Engineer: The target is ribosome-recycling factor from Francisella tularensis subsp. tularensis.

Target sequence: MINDILKDAENRMKKSLEVLADDLAKIRTGRAQPDLLAHVTIDYYGVETPITQAANITVLDARTLGITPWEKGLSSKIEKAILTSDLGLNPTNLGDSLRVPMPALNEERRKELVKLVKSETEAGRVSIRNIRRDANGDIKELLKEKEITEDQAKKAEDDIQKITDKMIAQADALAAKKEQDLMAV

Starting minibinder: RADKLNNPDYRPTLYVLQGGSFVPVSPEDYEFGEVQEVDGDVFAIAYVNVEGEIVEAEVDLLDEDDDPNKAFFRIRHNGKTFHFKVEFTEIQ

The predicted pose of the binder on its target:
Amino acid sequence: MINDILKDAENRMKKSLEVLADDLAKIRTGRAQPDLLAHVTIDYYGVETPITQAANITVLDARTLGITPWEKGLSSKIEKAILTSDLGLNPTNLGDSLRVPMPALNEERRKELVKLVKSETEAGRVSIRNIRRDANGDIKELLKEKEITEDQAKKAEDDIQKITDKMIAQADALAAKKEQDLMAV
Amino acid sequence: RADKLNNPDYRPTLYVLQGGSFVPVSPEDYEFGEVQEVDGDVFAIAYVNVEGEIVEAEVDLLDEDDDPNKAFFRIRHNGKTFHFKVEFTEIQ
């Protein structure tokens, strides 16, 4: 029925926003953000383990991450994993912890990363609009089969559009936040 | 954007992000379908050769405040993410 179509569309759009947020987090800025290390792993007792599960990762200042391993012996493993991760990061091993400074972005690189943010955001908006098109298609099918009235179909399409506009606004807000972070060197 | 994809005076050029810069993709490795309009959305399908396979991606062609001569999209293929820019330039 209509309410199930609306709820399914909203849930799918929320999931698209979560994917967008995750994808934007992967874009390195000049700011220290723990999410930059989310995919770095170590061998922990024979198991490939994300360092987020083997250490406490904190923001020491705007351009520096701190890493405090659960076990003192893990600092060197985590240091090596970061060095080999192709993130361009050079941690300082303090024995019981690591200090990870963020390299500065030059202006050319910053401009290109903003375009990357735009690319990811457009992919997210496309996903949301495709969900709207699917939901509108389902409403039109109910109308064609005379399971709903024309007034009910128009109301439902208006409600789907309102949900879509809300989700697009949230996608744009995520992008604006990320672009702002890229400009704050 | 949409008007330029259909306009014989304009040429779409595809770029892929490599090493922090957009570099041209060989013209043999991409093609754009016809402009479509559905429920107020205006888009076309890009067909891009990614690592030997043709992958489809929707390219948003609605005009935006920023730059009507450029569009961005993303392809995910085999666990890799590729970022693209389409640039419309007037044929001289």

Analyst: Every structure here, and every gain, loss or tie, is computed rather than measured.

Engineer: The first round makes F72I and R76P in the binder. F72 rests against target K115, K118 and S119, while R76, on the same strand, forms a salt bridge with target D23. Is the pair likely to harm binding?

Analyst: Yes, it is predicted to be harmful. The variant has no reliable placement on the target, so its contacts are unknown. Isoleucine offers less surface than an aromatic ring, and proline tends to disrupt strands, so either could be responsible.

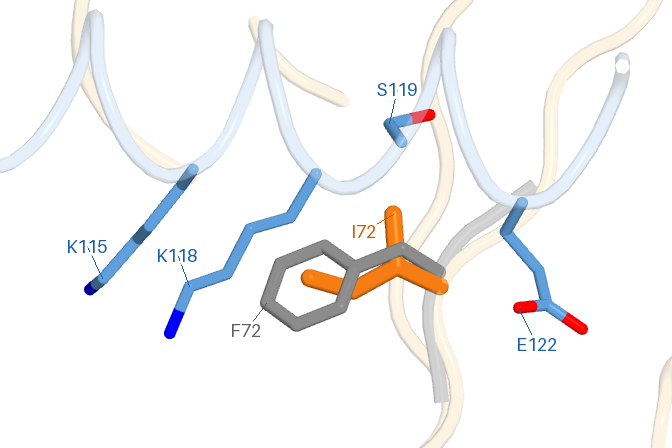
Binder F72I, with the old side chain gray, the new one orange, and target K115, K118, S119 and E122 blue. Only one of the repeated predictions is pictured each time, with dashes for its possible hydrogen bonds; the text counts only contacts that most of the models share.

Engineer: Back on the starting binder, D41 forms salt bridges with target R129, R132 and R133. Binder H83 touches target L116 and hydrogen-bonds to S119 and E120. After D41E and H83I, how well does it bind?

Analyst: Probably less well than before, and its position is uncertain. Glutamate keeps the charge but moves it outward, while isoleucine cannot make histidine's side-chain hydrogen bonds. Their effects can't be separated.

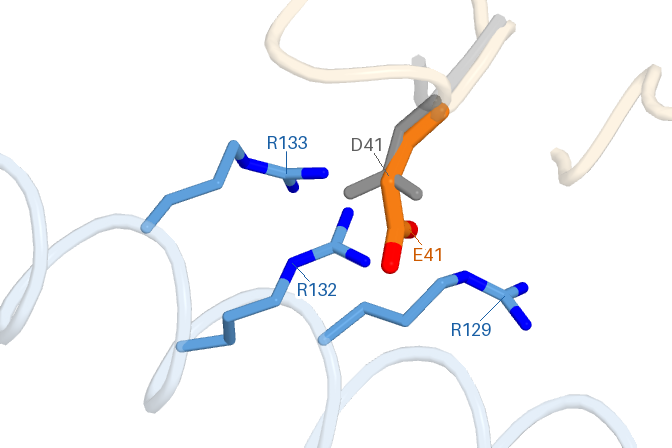
D41E overlaid on the earlier pose, beside target R129, R132 and R133.

Engineer: Binder F73 makes a backbone hydrogen bond to target S119, and D41 faces that arginine cluster. Do D41L and F73L give better affinity than the running best has?

Analyst: No, poorer predicted affinity, with no clear binding geometry. Leucine at 73 could in principle keep a backbone bond, so I suspect the lost charge at 41, though the pairing leaves that unproven.

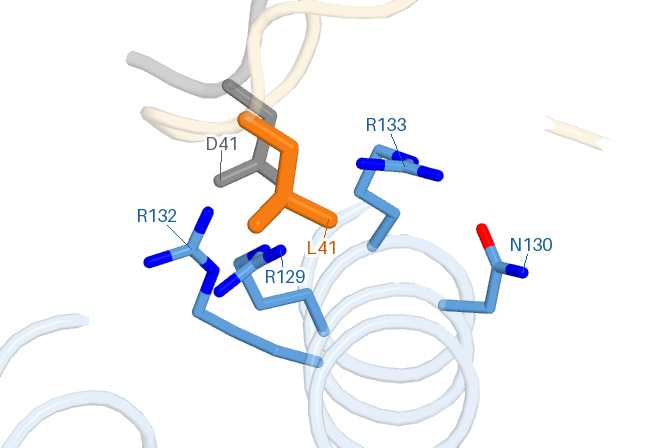
D41L overlaid on the earlier pose, near target R129, N130, R132 and R133.

Engineer: Binder F43 lies against target R133. Binder R74 pairs with target D23 and E120 and touches A123. Are F43I and R74E likely to be harmful?

Analyst: Yes, the prediction is weaker binding, without a dependable pose. Glutamate at 74 may be repelled by the target's nearby acids, and isoleucine may cover target R133 less well.

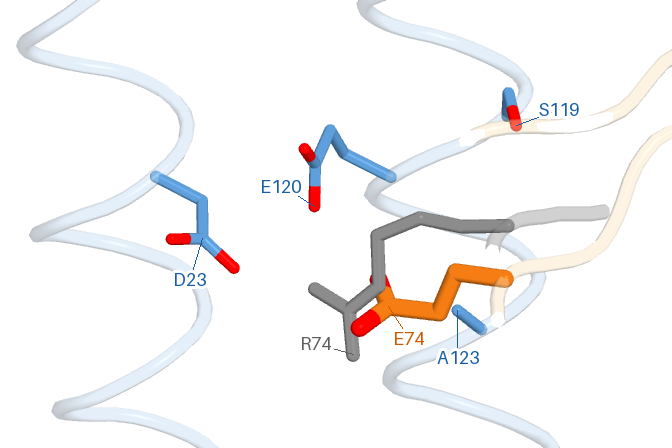
R74E with target D23, S119, E120 and A123.

Engineer: Next are D39Q and R74Y. Binder D39, in a loop, has a backbone hydrogen bond with target R132, a hydrogen bond to N136 and a salt bridge to K140. R74 again gives up its acidic partners. How well does this version bind?

Analyst: Less well than before, by prediction, and how it sits is unresolved. Both substitutions remove a charge that complements the target, which may explain the decline.

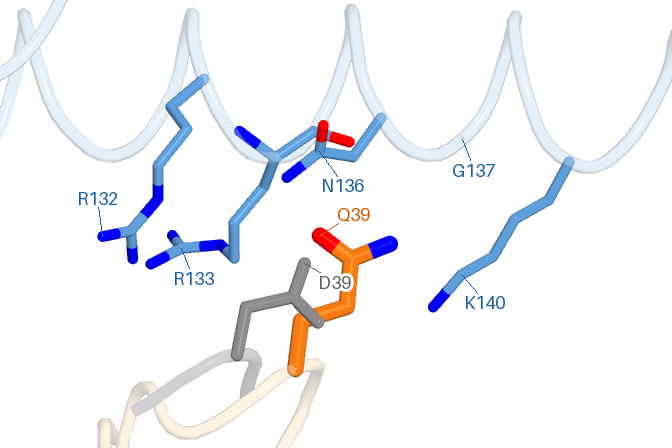
D39Q with target R132, R133, N136 and K140.

Engineer: D41N changes the binder's aspartate at the arginine cluster, and F72E replaces its ring against target K115, K118 and S119. Does this improve on the running best's affinity?

Analyst: No, the computed affinity is poorer, and no contacts can be trusted. Asparagine keeps roughly aspartate's shape without its charge. Glutamate might attract the target's lysines, but would probably cover their hydrocarbon stems less well than a ring.

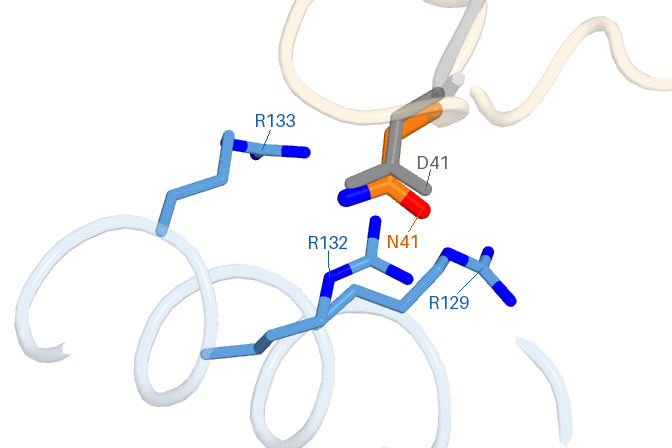
D41N overlaid on the earlier pose, facing target R129, R132 and R133.

Engineer: Binder E58 touches target V126, hydrogen-bonds to N130 and forms a salt bridge with R133. Binder D66, in a loop, has no consistent partner. Are E58I and D66E likely to hurt?

Analyst: Yes, they are expected to, and the start remains the running best. The binding arrangement is unclear, but E58I is the likelier cause, since isoleucine can supply neither polar interaction.

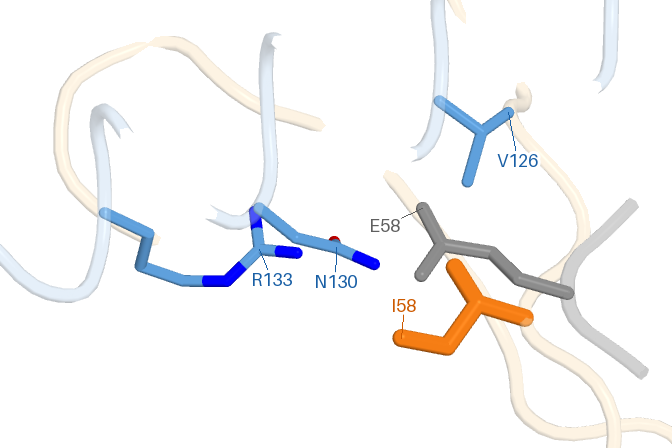
E58I with target V126, N130 and R133.

Engineer: Binder D60 pairs with target R129 but sits near the like-charged E122. On the next strand, binder R74 bridges to target D23 and E120. After D60S and R74V, how well does it bind?

Analyst: Better than before, the prediction says, so this becomes the running best. S60 hydrogen-bonds to target E122, and V74 nestles against target S119, E120 and A123, although binder F73 loses its backbone bond. Relieved repulsion and compact packing may outweigh the lost salt bridges. Neither substitution earns the credit alone, but arginine at 74 is evidently dispensable in this combination.

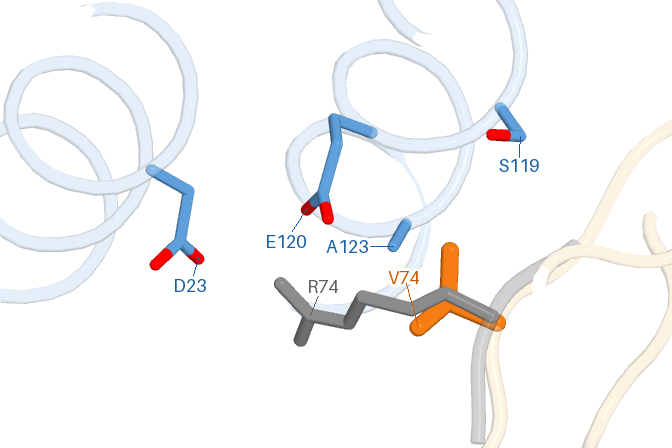
R74V with target D23, S119, E120 and A123.

Engineer: On that design come S21H and E58Y. Binder S21 only grazes target E112, while E58 still engages target V126, N130 and R133. Is affinity better than the running best's?

Analyst: No, predicted affinity is far poorer, with no settled placement. Tyrosine is bulky and uncharged, so it plausibly fits the glutamate's site badly, though S21H may contribute.

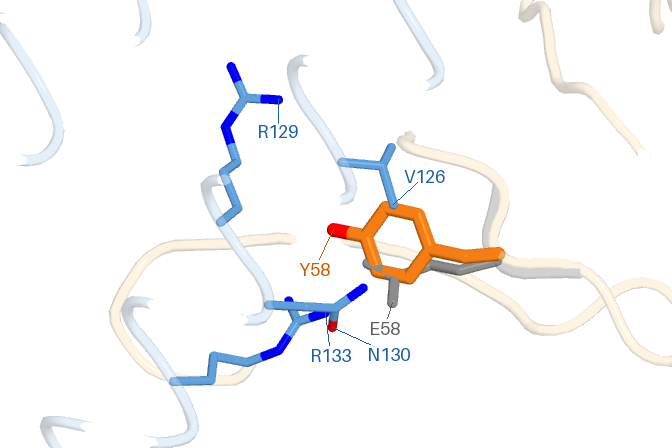
E58Y overlaid on the earlier pose, near target V126, R129, N130 and R133.

Engineer: Is E58V alone likely to be harmful, replacing that same glutamate beside target V126, N130 and R133?

Analyst: Yes, it is predicted to be very harmful, and it leaves no credible pose. This time the loss belongs to binder position 58 alone. Valine generally suits strands, so the missing charge, reach and hydrogen bond are the likely reasons.

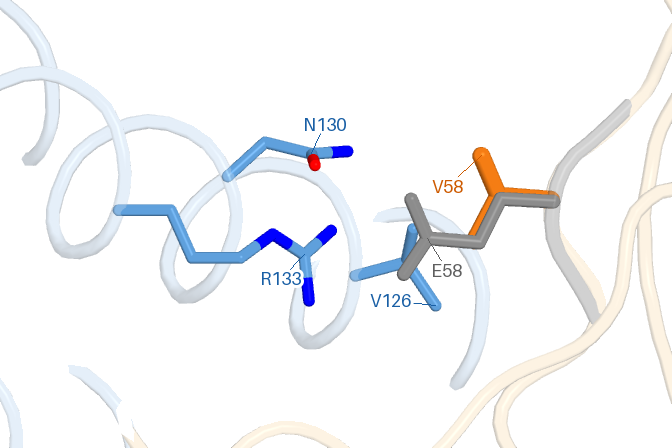
E58V overlaid on the earlier pose, beside target V126, N130 and R133.

Engineer: Binder G20, in a loop, brushes target E112, and binder T81, on a strand, scarcely reaches target E120. How well does it bind after G20E and T81K?

Analyst: It is expected to bind better, and both are carried forward. E20 lies against target R109, while K81 forms salt bridges with target D23 and E120, the former partners of binder R74. Each longer side chain reaches an opposite charge, so either or both could help.

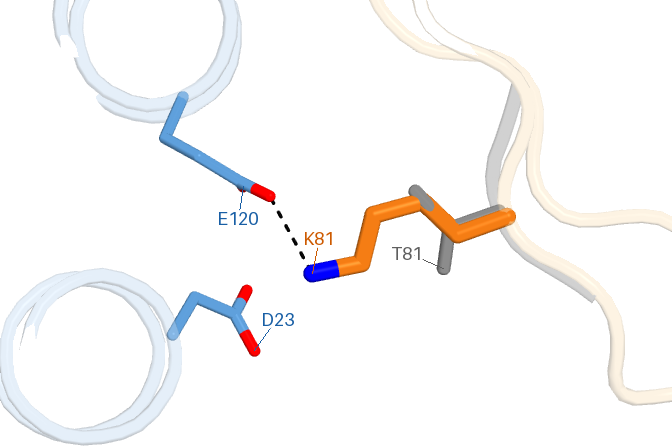
T81K with target D23 and E120.

Engineer: In this design, binder K85 sits close to target K115, another positive charge. Does K85V give better affinity than the running best has?

Analyst: Yes, far better predicted affinity, making it the new running best. V85 now rests against target K115, and binder F22 gains a backbone hydrogen bond with target E112. This single substitution probably works by replacing repulsion with nonpolar contact along the lysine's stem.

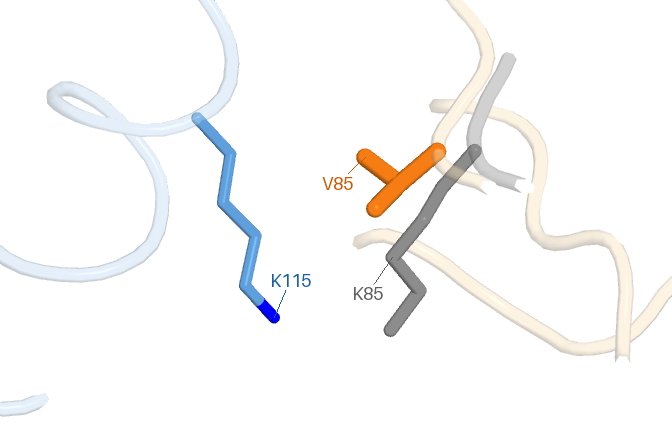
K85V with target K115.

Engineer: Binder E64, in a loop, leans on target R125 and forms salt bridges with R125 and R129, near the acidic E122. Binder S21 still skims target E112. Are S21E and E64D likely to be harmful?

Analyst: No, they are predicted to be about neutral, and the running best stays. E21 remains marginal to the interface, and D64 keeps the salt bridges. The shorter acid loses some packing but also avoids target E122, effects that may cancel.

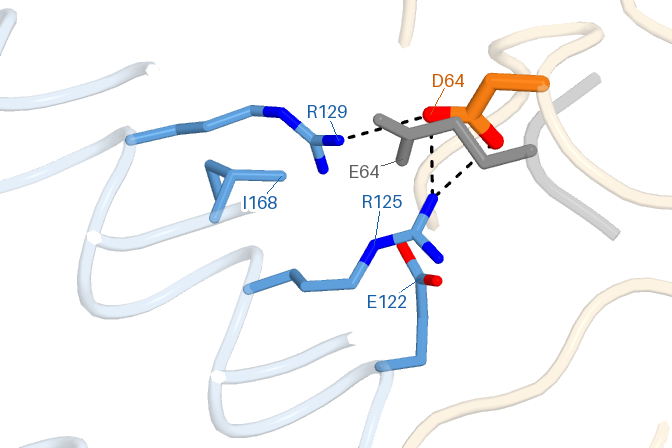
E64D with target E122, R125, R129 and I168.

Engineer: Binder E20 now holds target R109 through packing, a salt bridge and a backbone hydrogen bond. E58 retains target V126, N130 and R133. After E20L and E58K, how well does it bind?

Analyst: Far less well, according to the prediction, and its orientation is undetermined. Lysine would bring a positive charge toward target R133, and the result fits the other replacements of binder E58. Losing the acid at 20 may add to the cost.

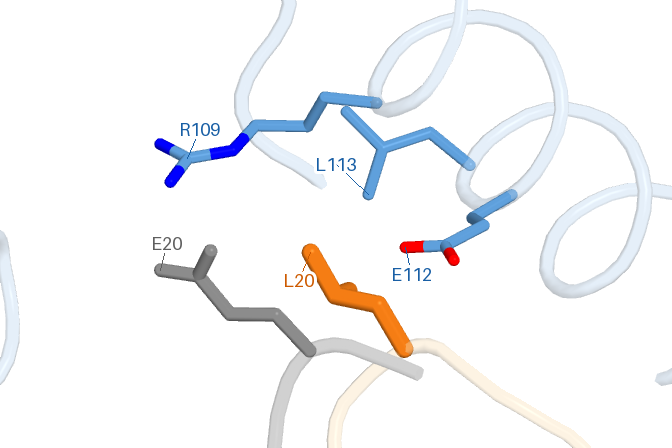
E20L with target R109, E112 and L113.

Engineer: Binder L62, in a loop, lies against target R129, and D41 still bridges to target R129, R132 and R133. Do D41Q and L62R raise affinity above the running best's?

Analyst: No, the modelled affinity is poorer. Q41 touches target R129 without any salt bridge, and R62 finds no lasting partner. Binder V38 also loses contact with target R133, and binder D39 loses its hydrogen bonds. Removing an acid and adding a base probably both suit this positive patch poorly.

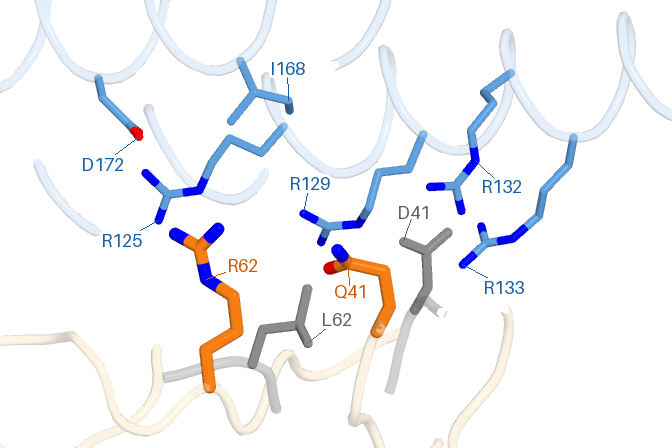
D41Q and L62R with target R125, R129, R132 and R133.

Engineer: What about L62N and F72W, changing the binder's leucine on target R129 and its ring on target K115, K118 and S119? Is that likely to harm binding?

Analyst: Yes, harm is predicted. W72 keeps the same partners, but N62 disengages. Binder F73 and H83 gain contacts with target S119, while binder E64 loses target R125 and V85 loses target K115. The larger ring may shift the fit, or the loop may need leucine's support.

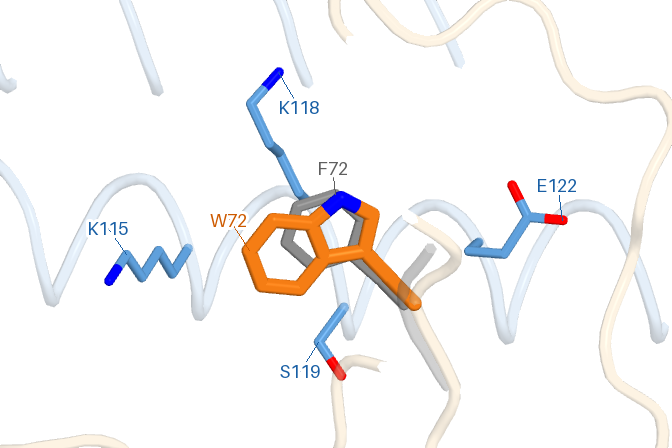
F72W with target K115, K118, S119 and E122.

Engineer: Binder F43 covers target R133, as L62 does target R129. After F43E and L62F, how well does it bind?

Analyst: It is expected to bind less well. E43 forms a salt bridge with target R133 and F62 still touches R129, so the local contacts don't explain the decline. Binder D39 loses its links to target N136 and K140, which may reflect a shift at that edge.

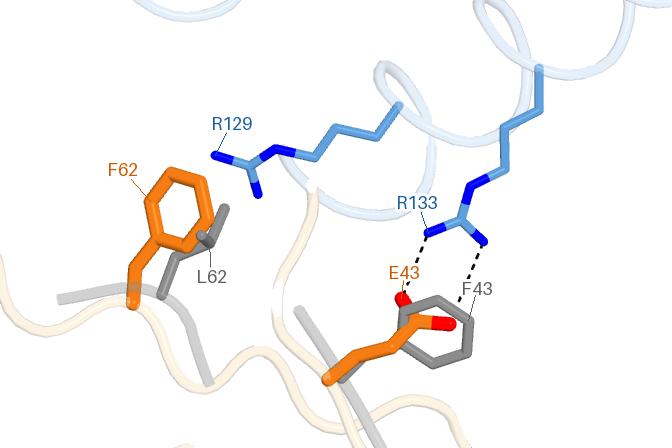
F43E and L62F with target R129 and R133.

Engineer: Which design ranks best overall?

Analyst: The one carrying G20E, D60S, R74V, T81K and K85V. It is predicted to bind far better than the start, with a confidently modelled interface.

Its sequence: RADKLNNPDYRPTLYVLQGESFVPVSPEDYEFGEVQEVDGDVFAIAYVNVEGEIVEAEVSLLDEDDDPNKAFFVIRHNGKKFHFVVEFTEIQ

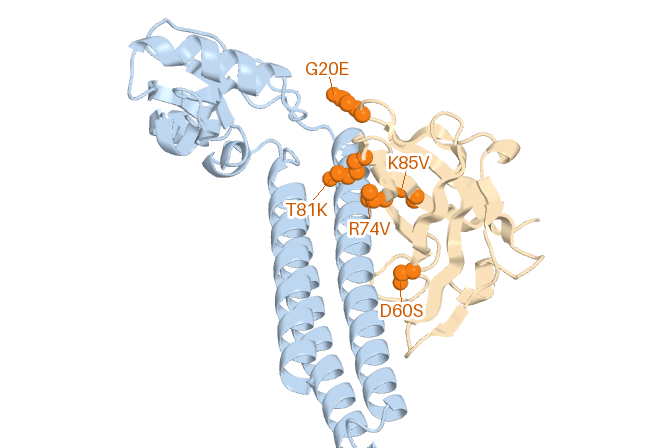
The whole final complex, with the target pale blue, the binder pale orange and side chains that differ from the start as orange spheres.

Engineer: What does this target want from a binder?

Analyst: The predictions favor acids facing the target's basic helical stretch from R125 to K140, at binder positions 39, 41, 58 and 64. Glutamate at 58 has the firmest support. Every variant replacing D41 also fares worse, though always with another substitution, while 64 appears to accept either acid. Elsewhere, the favored design sets binder E20 against target R109, and binder R76 and K81 against the acidic patch of target D23 and E120.

Between those charged regions, the predictions favor close packing: binder F22, F72 and V85 around target K115, binder V74 against target S119 and A123, and binder F43 and L62 along target R133 and R129. Binder H83 adds hydrogen bonds to target S119 and E120, as binder S60 does to target E122.

They disfavor stripping acids from the arginine patch or placing a positive charge beside target K115, where a small nonpolar side chain does far better. A new salt bridge is also no guarantee of a predicted gain if neighboring contacts are lost.